# Refining an antibody Fv against MqsR

The starting design was an antibody Fv directed at the bacterial motility quorum-sensing regulator MqsR. All structures and binding effects described here were computed rather than measured, and may be mistaken.

Target sequence: MTEKRKPTYDIDAVKAVFSTVEKLNVTGSALRGAASLGFGRNEIVATIQTIERRHFYKSMTSFADHRVWQDVYHVPSEQGALYVKFTADAVTEFLLLSFKEKGDD

Starting design: VH: EVKLQESGGGLVQPGGSMKLSCVASGFTFSDFDMSWVRQSPEKGLEWVAEIQLGGKNPATHYAESVKGKFIISRDDSKSRLYLQMNSLRAEDTGIYYCVLEFFNGGFFDYWGQGTSVTVSS VL: DIQLTQSPAFMAASPGEKVTITCSVSSSVKYNSIHWYQQKSETSPKPWIYGTSKLVSGVPVRFSGSGSGTSYSLTISSMEAEDAATYYCQQGFDGLPTFGGGTKLEIK

In silico complex, binder last:
Amino acid sequence: MTEKRKPTYDIDAVKAVFSTVEKLNVTGSALRGAASLGFGRNEIVATIQTIERRHFYKSMTSFADHRVWQDVYHVPSEQGALYVKFTADAVTEFLLLSFKEKGDD
Amino acid sequence: EVKLQESGGGLVQPGGSMKLSCVASGFTFSDFDMSWVRQSPEKGLEWVAEIQLGGKNPATHYAESVKGKFIISRDDSKSRLYLQMNSLRAEDTGIYYCVLEFFNGGFFDYWGQGTSVTVSS
Amino acid sequence: DIQLTQSPAFMAASPGEKVTITCSVSSSVKYNSIHWYQQKSETSPKPWIYGTSKLVSGVPVRFSGSGSGTSYSLTISSMEAEDAATYYCQQGFDGLPTFGGGTKLEIK
Repeated sequence: MTEKRKPTYDIDAVKAVFSTVEKLNVTGSALRGAASLGFGRNEIVATIQTIERRHFYKSMTSFADHRVWQDVYHVPSEQGALYVKFTADAVTEFLLLSFKEKGDD
Repeated sequence: EVKLQESGGGLVQPGGSMKLSCVASGFTFSDFDMSWVRQSPEKGLEWVAEIQLGGKNPATHYAESVKGKFIISRDDSKSRLYLQMNSLRAEDTGIYYCVLEFFNGGFFDYWGQGTSVTVSS
Repeated sequence: DIQLTQSPAFMAASPGEKVTITCSVSSSVKYNSIHWYQQKSETSPKPWIYGTSKLVSGVPVRFSGSGSGTSYSLTISSMEAEDAATYYCQQGFDGLPTFGGGTKLEIK
């Protein structure tokens, strides 16, 4: 697993893809995390639109494929700081992998 | 190097309880969702429970077959994952694996060696 | 829950033969994303193929994955003795994770 302090994906491109509920591509894991905070798809989309470059935390690869990067943002919200993670997807351009409360670190 | 090591398995009578532990190293444990997956000859591989990263109240989810009986938990300060198993029955027999979810999309990137649980009279 | 049905349950292949293992899904998975694991006797499952067609690092290139909708497959272009193992398919993007029943592949 490799990490870097530089975004892999253009956040403005990500926000453009995730601009409406109909365009939100999200895994079951991310939906479960959001639901635990009382967030539905509308709240997820709204929160993603507030992301700025300064919220970037890290980009990281997996052990399964060192060429596939995931970008993590720590995003302020009414429910506290959020852990928001996404990756490139061949079908939908981007896929939201995590939307949950940020840990204490 | 990522390492996941399960312990706490063994023989237990029906109706009994057992607590499994998994020690993690080689990565920042608190940044990852973790799961337990079990394996038996009759049912093959079966996802059991997940605990997501988070602060004091990380989200947890369970397979219907174990809901109300099993409790997944984590101690991020010790890099440990736990599974408290109660009201055990013969169908809970199997090898229990501690697994890492890097993609958070239900792909299990790294598996421990497993710990054997046998529920028998 | 999404059910995954693997076929065949058992097979044997000679060195050099092409092997195909099928995973049928009870309903279309949203992102065409089926994962595969290889398991040898007395060891834990190893990640093998993810996202239907992407090989895990270190997996030999004779392996491939494909599929869409409700039908997915793992293919070995030329069987080798070391490929004898049980293979499991899995989905995890659509609700809670579920696994196929496994395909035990033996060398002749």

Numbering is sequential along each chain. Antibody residues are marked heavy or light, and all others belong to MqsR.

The heavy CDR-H3 loop lay against the stretch from Met60 to Gln70, while light CDR-L3 met the helix beginning at Gly28. Heavy Asp31, Asp33 and Glu50 formed salt bridges with Lys58, Lys100 and Arg32, respectively. This design was the first baseline, the best design so far against which a variant was judged.

## Heavy phenylalanine 102 to alanine, light leucine 96 to phenylalanine

This variant ranked about level with the baseline. In CDR-H3, heavy Ala102 gave up the ring's packing around Met60 and Gln70 but touched Phe63, as did heavy Phe32 and Leu100. Light Phe96 rested on Arg32, like the leucine before it. The new contacts may have offset those lost.

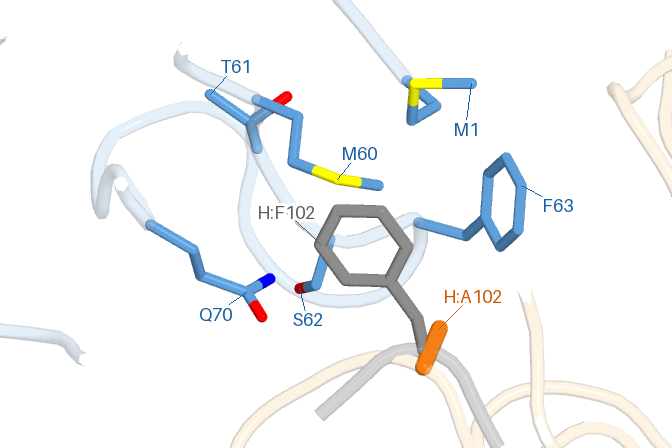
Heavy phenylalanine 102 to alanine near Met60, Phe63 and Gln70, with the old side chain gray, the new one orange and target residues blue. Each close-up shows one of several predicted models, with close polar atoms joined by dashes; the text goes by what most predictions agree on, which may be fewer bonds.

## Heavy phenylalanine 102 to glutamate, heavy glycine 105 to proline

These mutations ranked better and together became the baseline. The pose shifted: heavy Glu102 hydrogen-bonded to the Phe63 backbone, heavy Pro105 packed on Leu97, and light Tyr50 left Asp65. Proline restricts backbone motion and may have steadied CDR-H3, although neither mutation was tested alone.

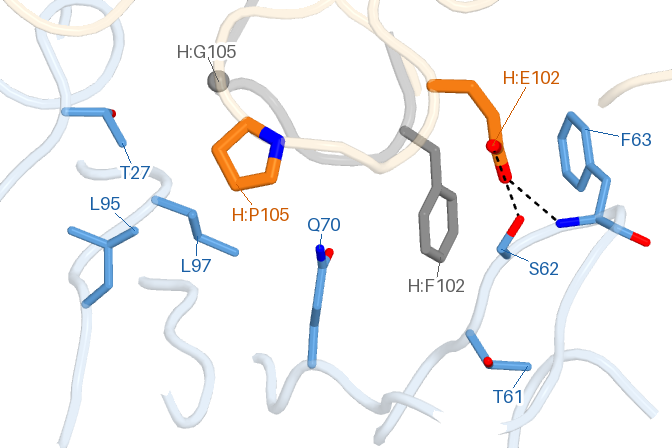
Heavy phenylalanine 102 to glutamate and glycine 105 to proline, with Ser62, Phe63 and Leu97.

## Heavy aspartate 33 to isoleucine, heavy glutamate 102 to tyrosine

The variant came out far behind in the prediction, and no reliable pose emerged. Heavy Ile33 in CDR-H1 could not reproduce the aspartate's salt bridge to Lys100, a plausible cause, though heavy Tyr102 also replaced a hydrogen-bonding glutamate.

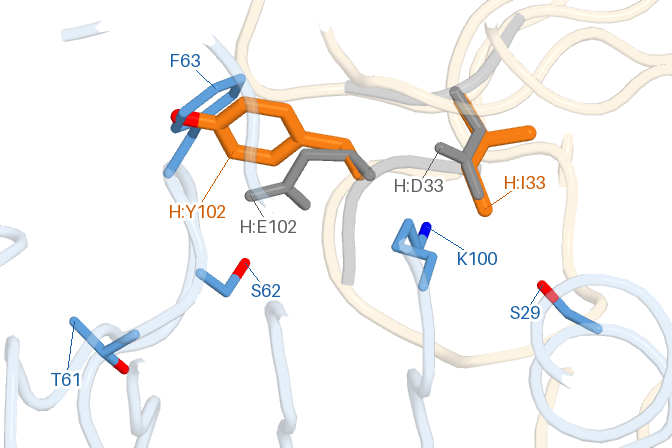
Heavy aspartate 33 to isoleucine and glutamate 102 to tyrosine, laid onto the baseline pose near Lys100 and Phe63.

## Heavy lysine 56 to threonine, light glycine 92 to serine

This pair ranked far worse. The original residues only grazed Asp104 and Gly28, so their own contacts explained little. Neighboring light Phe93 lost its packing on Thr27 and Leu95, hinting that the serine disturbed CDR-L3.

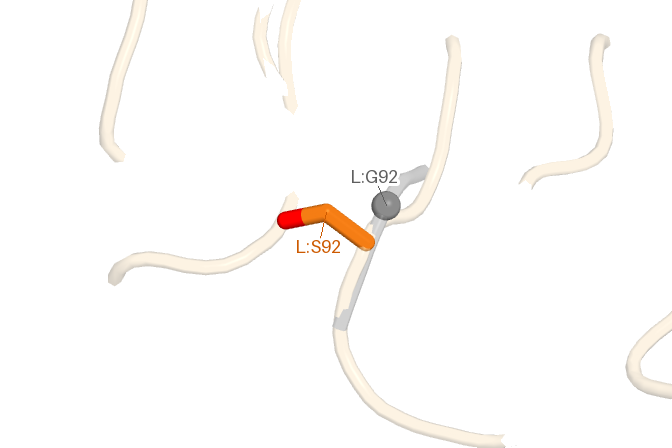
Light glycine 92 to serine, with no target residue near enough to draw.

## Heavy aspartate 31 to glutamate, heavy aspartate 33 to leucine

These CDR-H1 mutations underperformed badly in silico, leaving the pose uncertain. Heavy Glu31 preserved the charge that had paired with Lys58, whereas heavy Leu33 removed the partner of Lys100. Suspicion again fell on a hydrophobic residue replacing heavy Asp33.

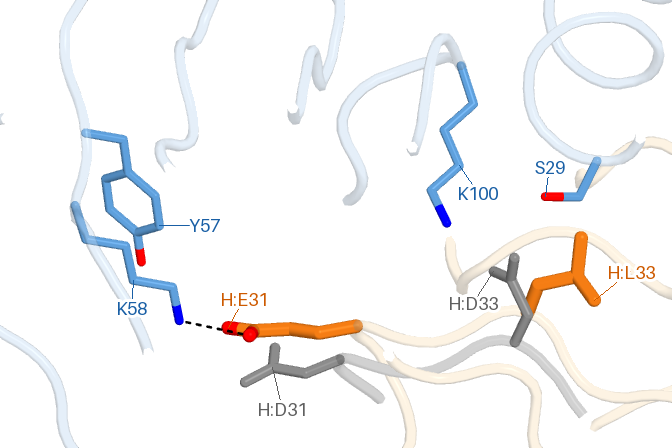
Heavy aspartate 31 to glutamate and aspartate 33 to leucine, with Lys58 and Lys100.

## Heavy proline 105 to glycine, light phenylalanine 93 to tryptophan

The combination was predicted to bind far worse. Heavy Gly105 lost the packing on Leu97, and heavy Phe103 lost its backbone hydrogen bond to Gln70. Light Trp93 kept the phenylalanine's contacts and added Val26. This pointed toward a looser CDR-H3, without clearing the bulkier tryptophan.

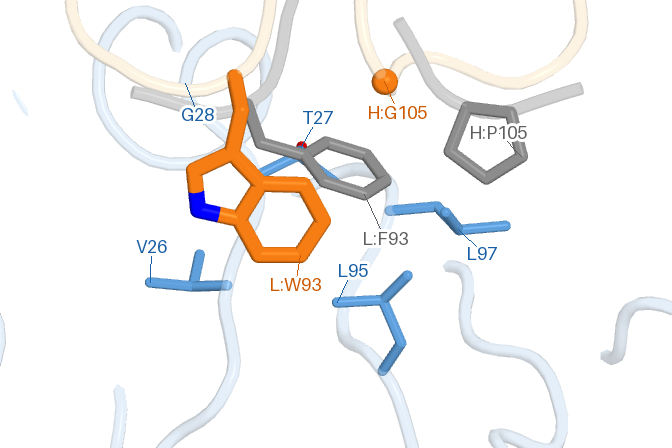
Light phenylalanine 93 to tryptophan and heavy proline 105 to glycine, with Val26, Thr27, Leu95 and Leu97.

## Heavy leucine 53 to valine, heavy glycine 54 to leucine

This CDR-H2 variant ranked worse. Heavy Leu53 had packed on the strand residues Tyr83 and Lys100, but the shorter valine missed Tyr83 and only brushed Lys100. Heavy Leu54 made glancing contact with the target's tail, apparently too little to compensate.

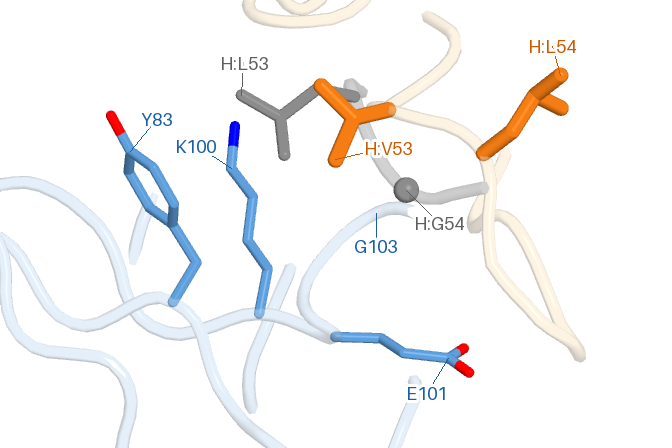
Heavy leucine 53 to valine and glycine 54 to leucine, with Tyr83, Lys100 and Gly103.

## Heavy phenylalanine 103 to isoleucine, light tyrosine 31 to phenylalanine

The prediction put this variant far behind. Heavy Ile103 still met Thr61, Ser62 and Gln70 but no longer reached Val68. Light Phe31 in CDR-L1 kept Asn25 and added Thr92. A branched side chain may have filled the site less well than the flat ring.

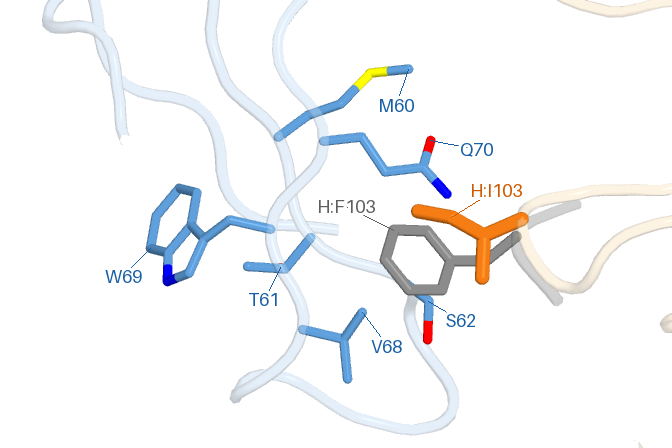
Heavy phenylalanine 103 to isoleucine, with Thr61, Ser62, Val68 and Gln70.

## Heavy glutamine 52 to phenylalanine

This single mutation was predicted to boost binding greatly and was carried forward. The CDR-H2 glutamine had hydrogen-bonded to the Ser29 backbone and packed on Lys100. The ring surrendered that bond, kept Lys100 and settled against Gly33. Glycine leaves a helix surface open, and covering it with a flat nonpolar group probably outweighed the lost bond.

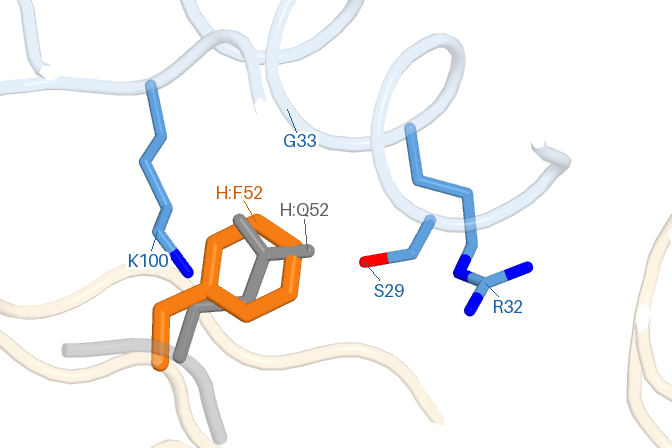
Heavy glutamine 52 to phenylalanine, with Ser29, Gly33 and Lys100.

## Heavy glycine 54 to leucine, light tyrosine 31 to glycine

The ranking barely moved, so the baseline stayed. Heavy Leu54 formed a backbone hydrogen bond with Asp104, while light position 31 had no consistent contact before or after. Tolerance of heavy Leu54 here suggested that the earlier setback came from shortening heavy Leu53, although the backgrounds differed.

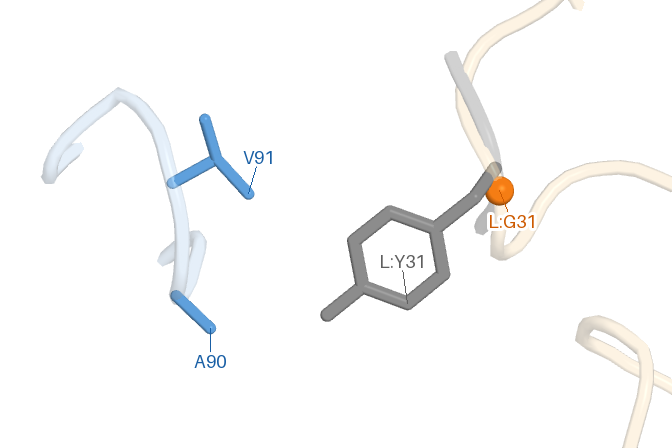
Light tyrosine 31 to glycine, with Ala90 and Val91.

## Heavy glutamate 102 to tryptophan, light phenylalanine 93 to lysine

This variant outperformed the baseline in silico and replaced it. Heavy Trp102 packed on Met1 instead of Phe63, and heavy Phe103 gained Met60. Light Lys93 lost Thr27 but kept the Gly28 backbone bond and the packing on Leu95, which lysine's long hydrocarbon stem can supply. The gain could not be assigned to either mutation alone.

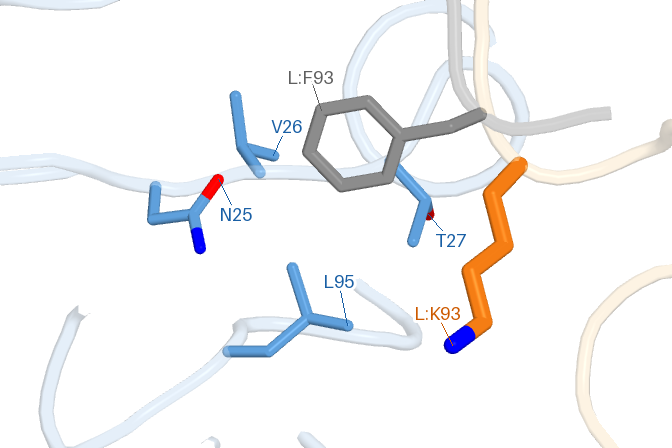
Light phenylalanine 93 to lysine, with Val26, Thr27 and Leu95.

## Heavy phenylalanine 103 to aspartate, light lysine 93 to tryptophan

These mutations ranked far worse and gave no dependable pose. Aspartate put a small charged group where the ring had packed against Met60 and Val68, probably a poor match. Light Trp93, present in an earlier steep decline, may also have contributed.

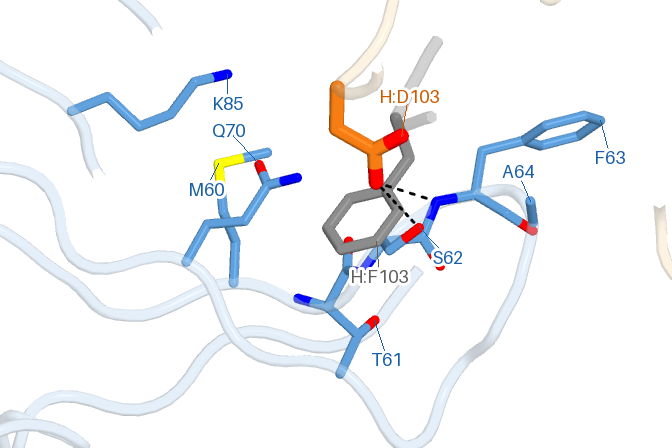
Heavy phenylalanine 103 to aspartate, with Met60, Ser62 and Gln70.

## Heavy phenylalanine 103 to leucine, light tyrosine 31 to phenylalanine

The pair came out behind in the prediction. Heavy Leu103 kept the backbone bond to Gln70 and reached Met1, but lost packing on Thr61, Val68 and Gln70. Light Phe31 lost the tyrosine's contacts with Ala90 and Val91. Either loss could have mattered.

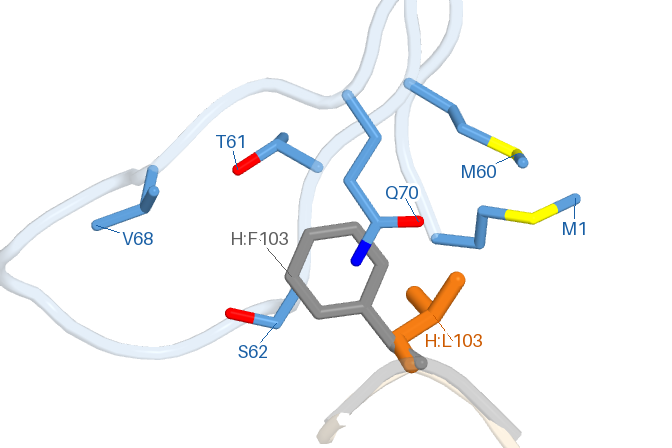
Heavy phenylalanine 103 to leucine, with Met1, Thr61, Val68 and Gln70.

## Heavy glutamate 50 to phenylalanine

This mutation was predicted to diminish binding sharply, and the pose became unreliable. The CDR-H2 glutamate had formed a salt bridge with Arg32 on the helix. A neutral ring could not balance that charge and may also have crowded the site.

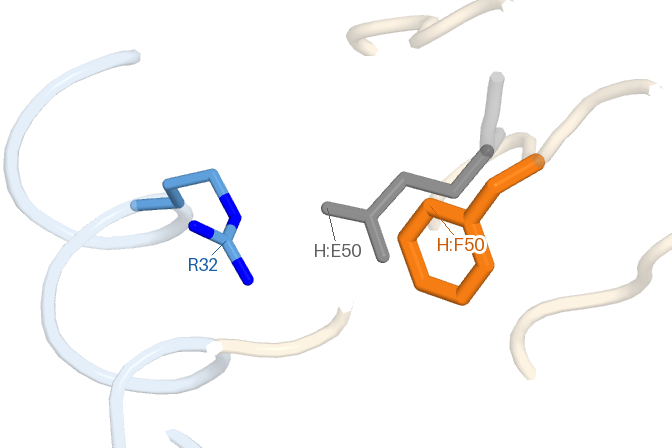
Heavy glutamate 50 to phenylalanine, with Arg32.

## Heavy glutamate 50 to lysine, heavy asparagine 57 to histidine

This variant ranked far worse, again without a trustworthy pose. Heavy Asn57 had only skimmed Glu101, whereas heavy Lys50 replaced the partner of Arg32 with a like charge. Charge reversal was the likelier cause.

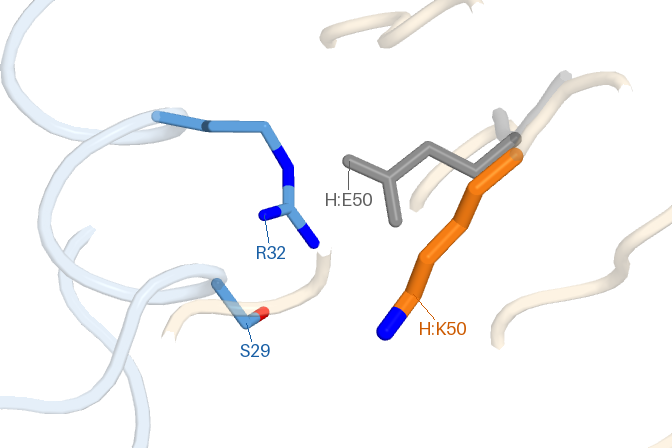
Heavy glutamate 50 to lysine, laid onto the baseline pose near Ser29 and Arg32.

## Heavy phenylalanine 103 to leucine, light lysine 93 to tyrosine

These mutations underperformed heavily in silico. Heavy Leu103 again missed Val68, and here Met60 too. Light Tyr93 kept the lysine's contacts and added Thr27, but light Lys30 lost its hold on Val26 and Leu95. The steeper fall than with the previous heavy Leu103 variant suggested an added cost from the tyrosine.

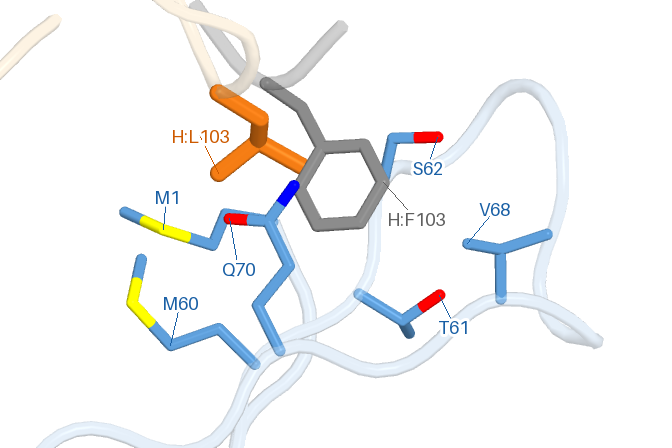
Heavy phenylalanine 103 to leucine, with Met60, Ser62, Val68 and Gln70.

## The resulting design and what MqsR favors

The best design carried heavy glutamine 52 to phenylalanine, phenylalanine 102 to tryptophan and glycine 105 to proline, plus light phenylalanine 93 to lysine. It ranked far better than the start, with a confidently predicted interface.

Final design: VH: EVKLQESGGGLVQPGGSMKLSCVASGFTFSDFDMSWVRQSPEKGLEWVAEIFLGGKNPATHYAESVKGKFIISRDDSKSRLYLQMNSLRAEDTGIYYCVLEWFNPGFFDYWGQGTSVTVSS VL: DIQLTQSPAFMAASPGEKVTITCSVSSSVKYNSIHWYQQKSETSPKPWIYGTSKLVSGVPVRFSGSGSGTSYSLTISSMEAEDAATYYCQQGKDGLPTFGGGTKLEIK

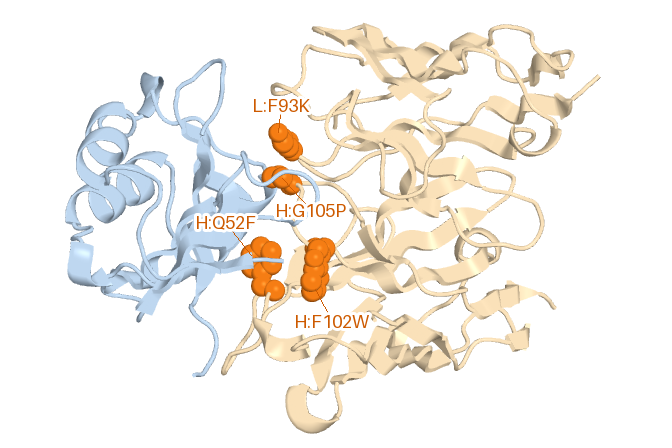
The final complex, with the target pale blue, the binder pale orange and side chains that differ from the start as orange spheres.

The predictions favored acidic side chains at heavy 50 and 33, facing Arg32 and Lys100. They also favored phenylalanine at heavy 52 over Gly33, the clearest individual gain, and leucine at heavy 53 reaching Tyr83. In CDR-H3, the preferred arrangement had phenylalanine at heavy 103 spanning Met60 to Val68 and proline at heavy 105 against Leu97, while heavy 102 accepted varied side chains. Lysine suited light 93, with its backbone bonded to Gly28 and its side chain on Leu95.

The predictions argued against removing either acid, shortening heavy Leu53, replacing the heavy Phe103 ring, or placing tryptophan or tyrosine at light 93. Among these warnings, only the one for heavy Glu50 rested on a mutation tested alone.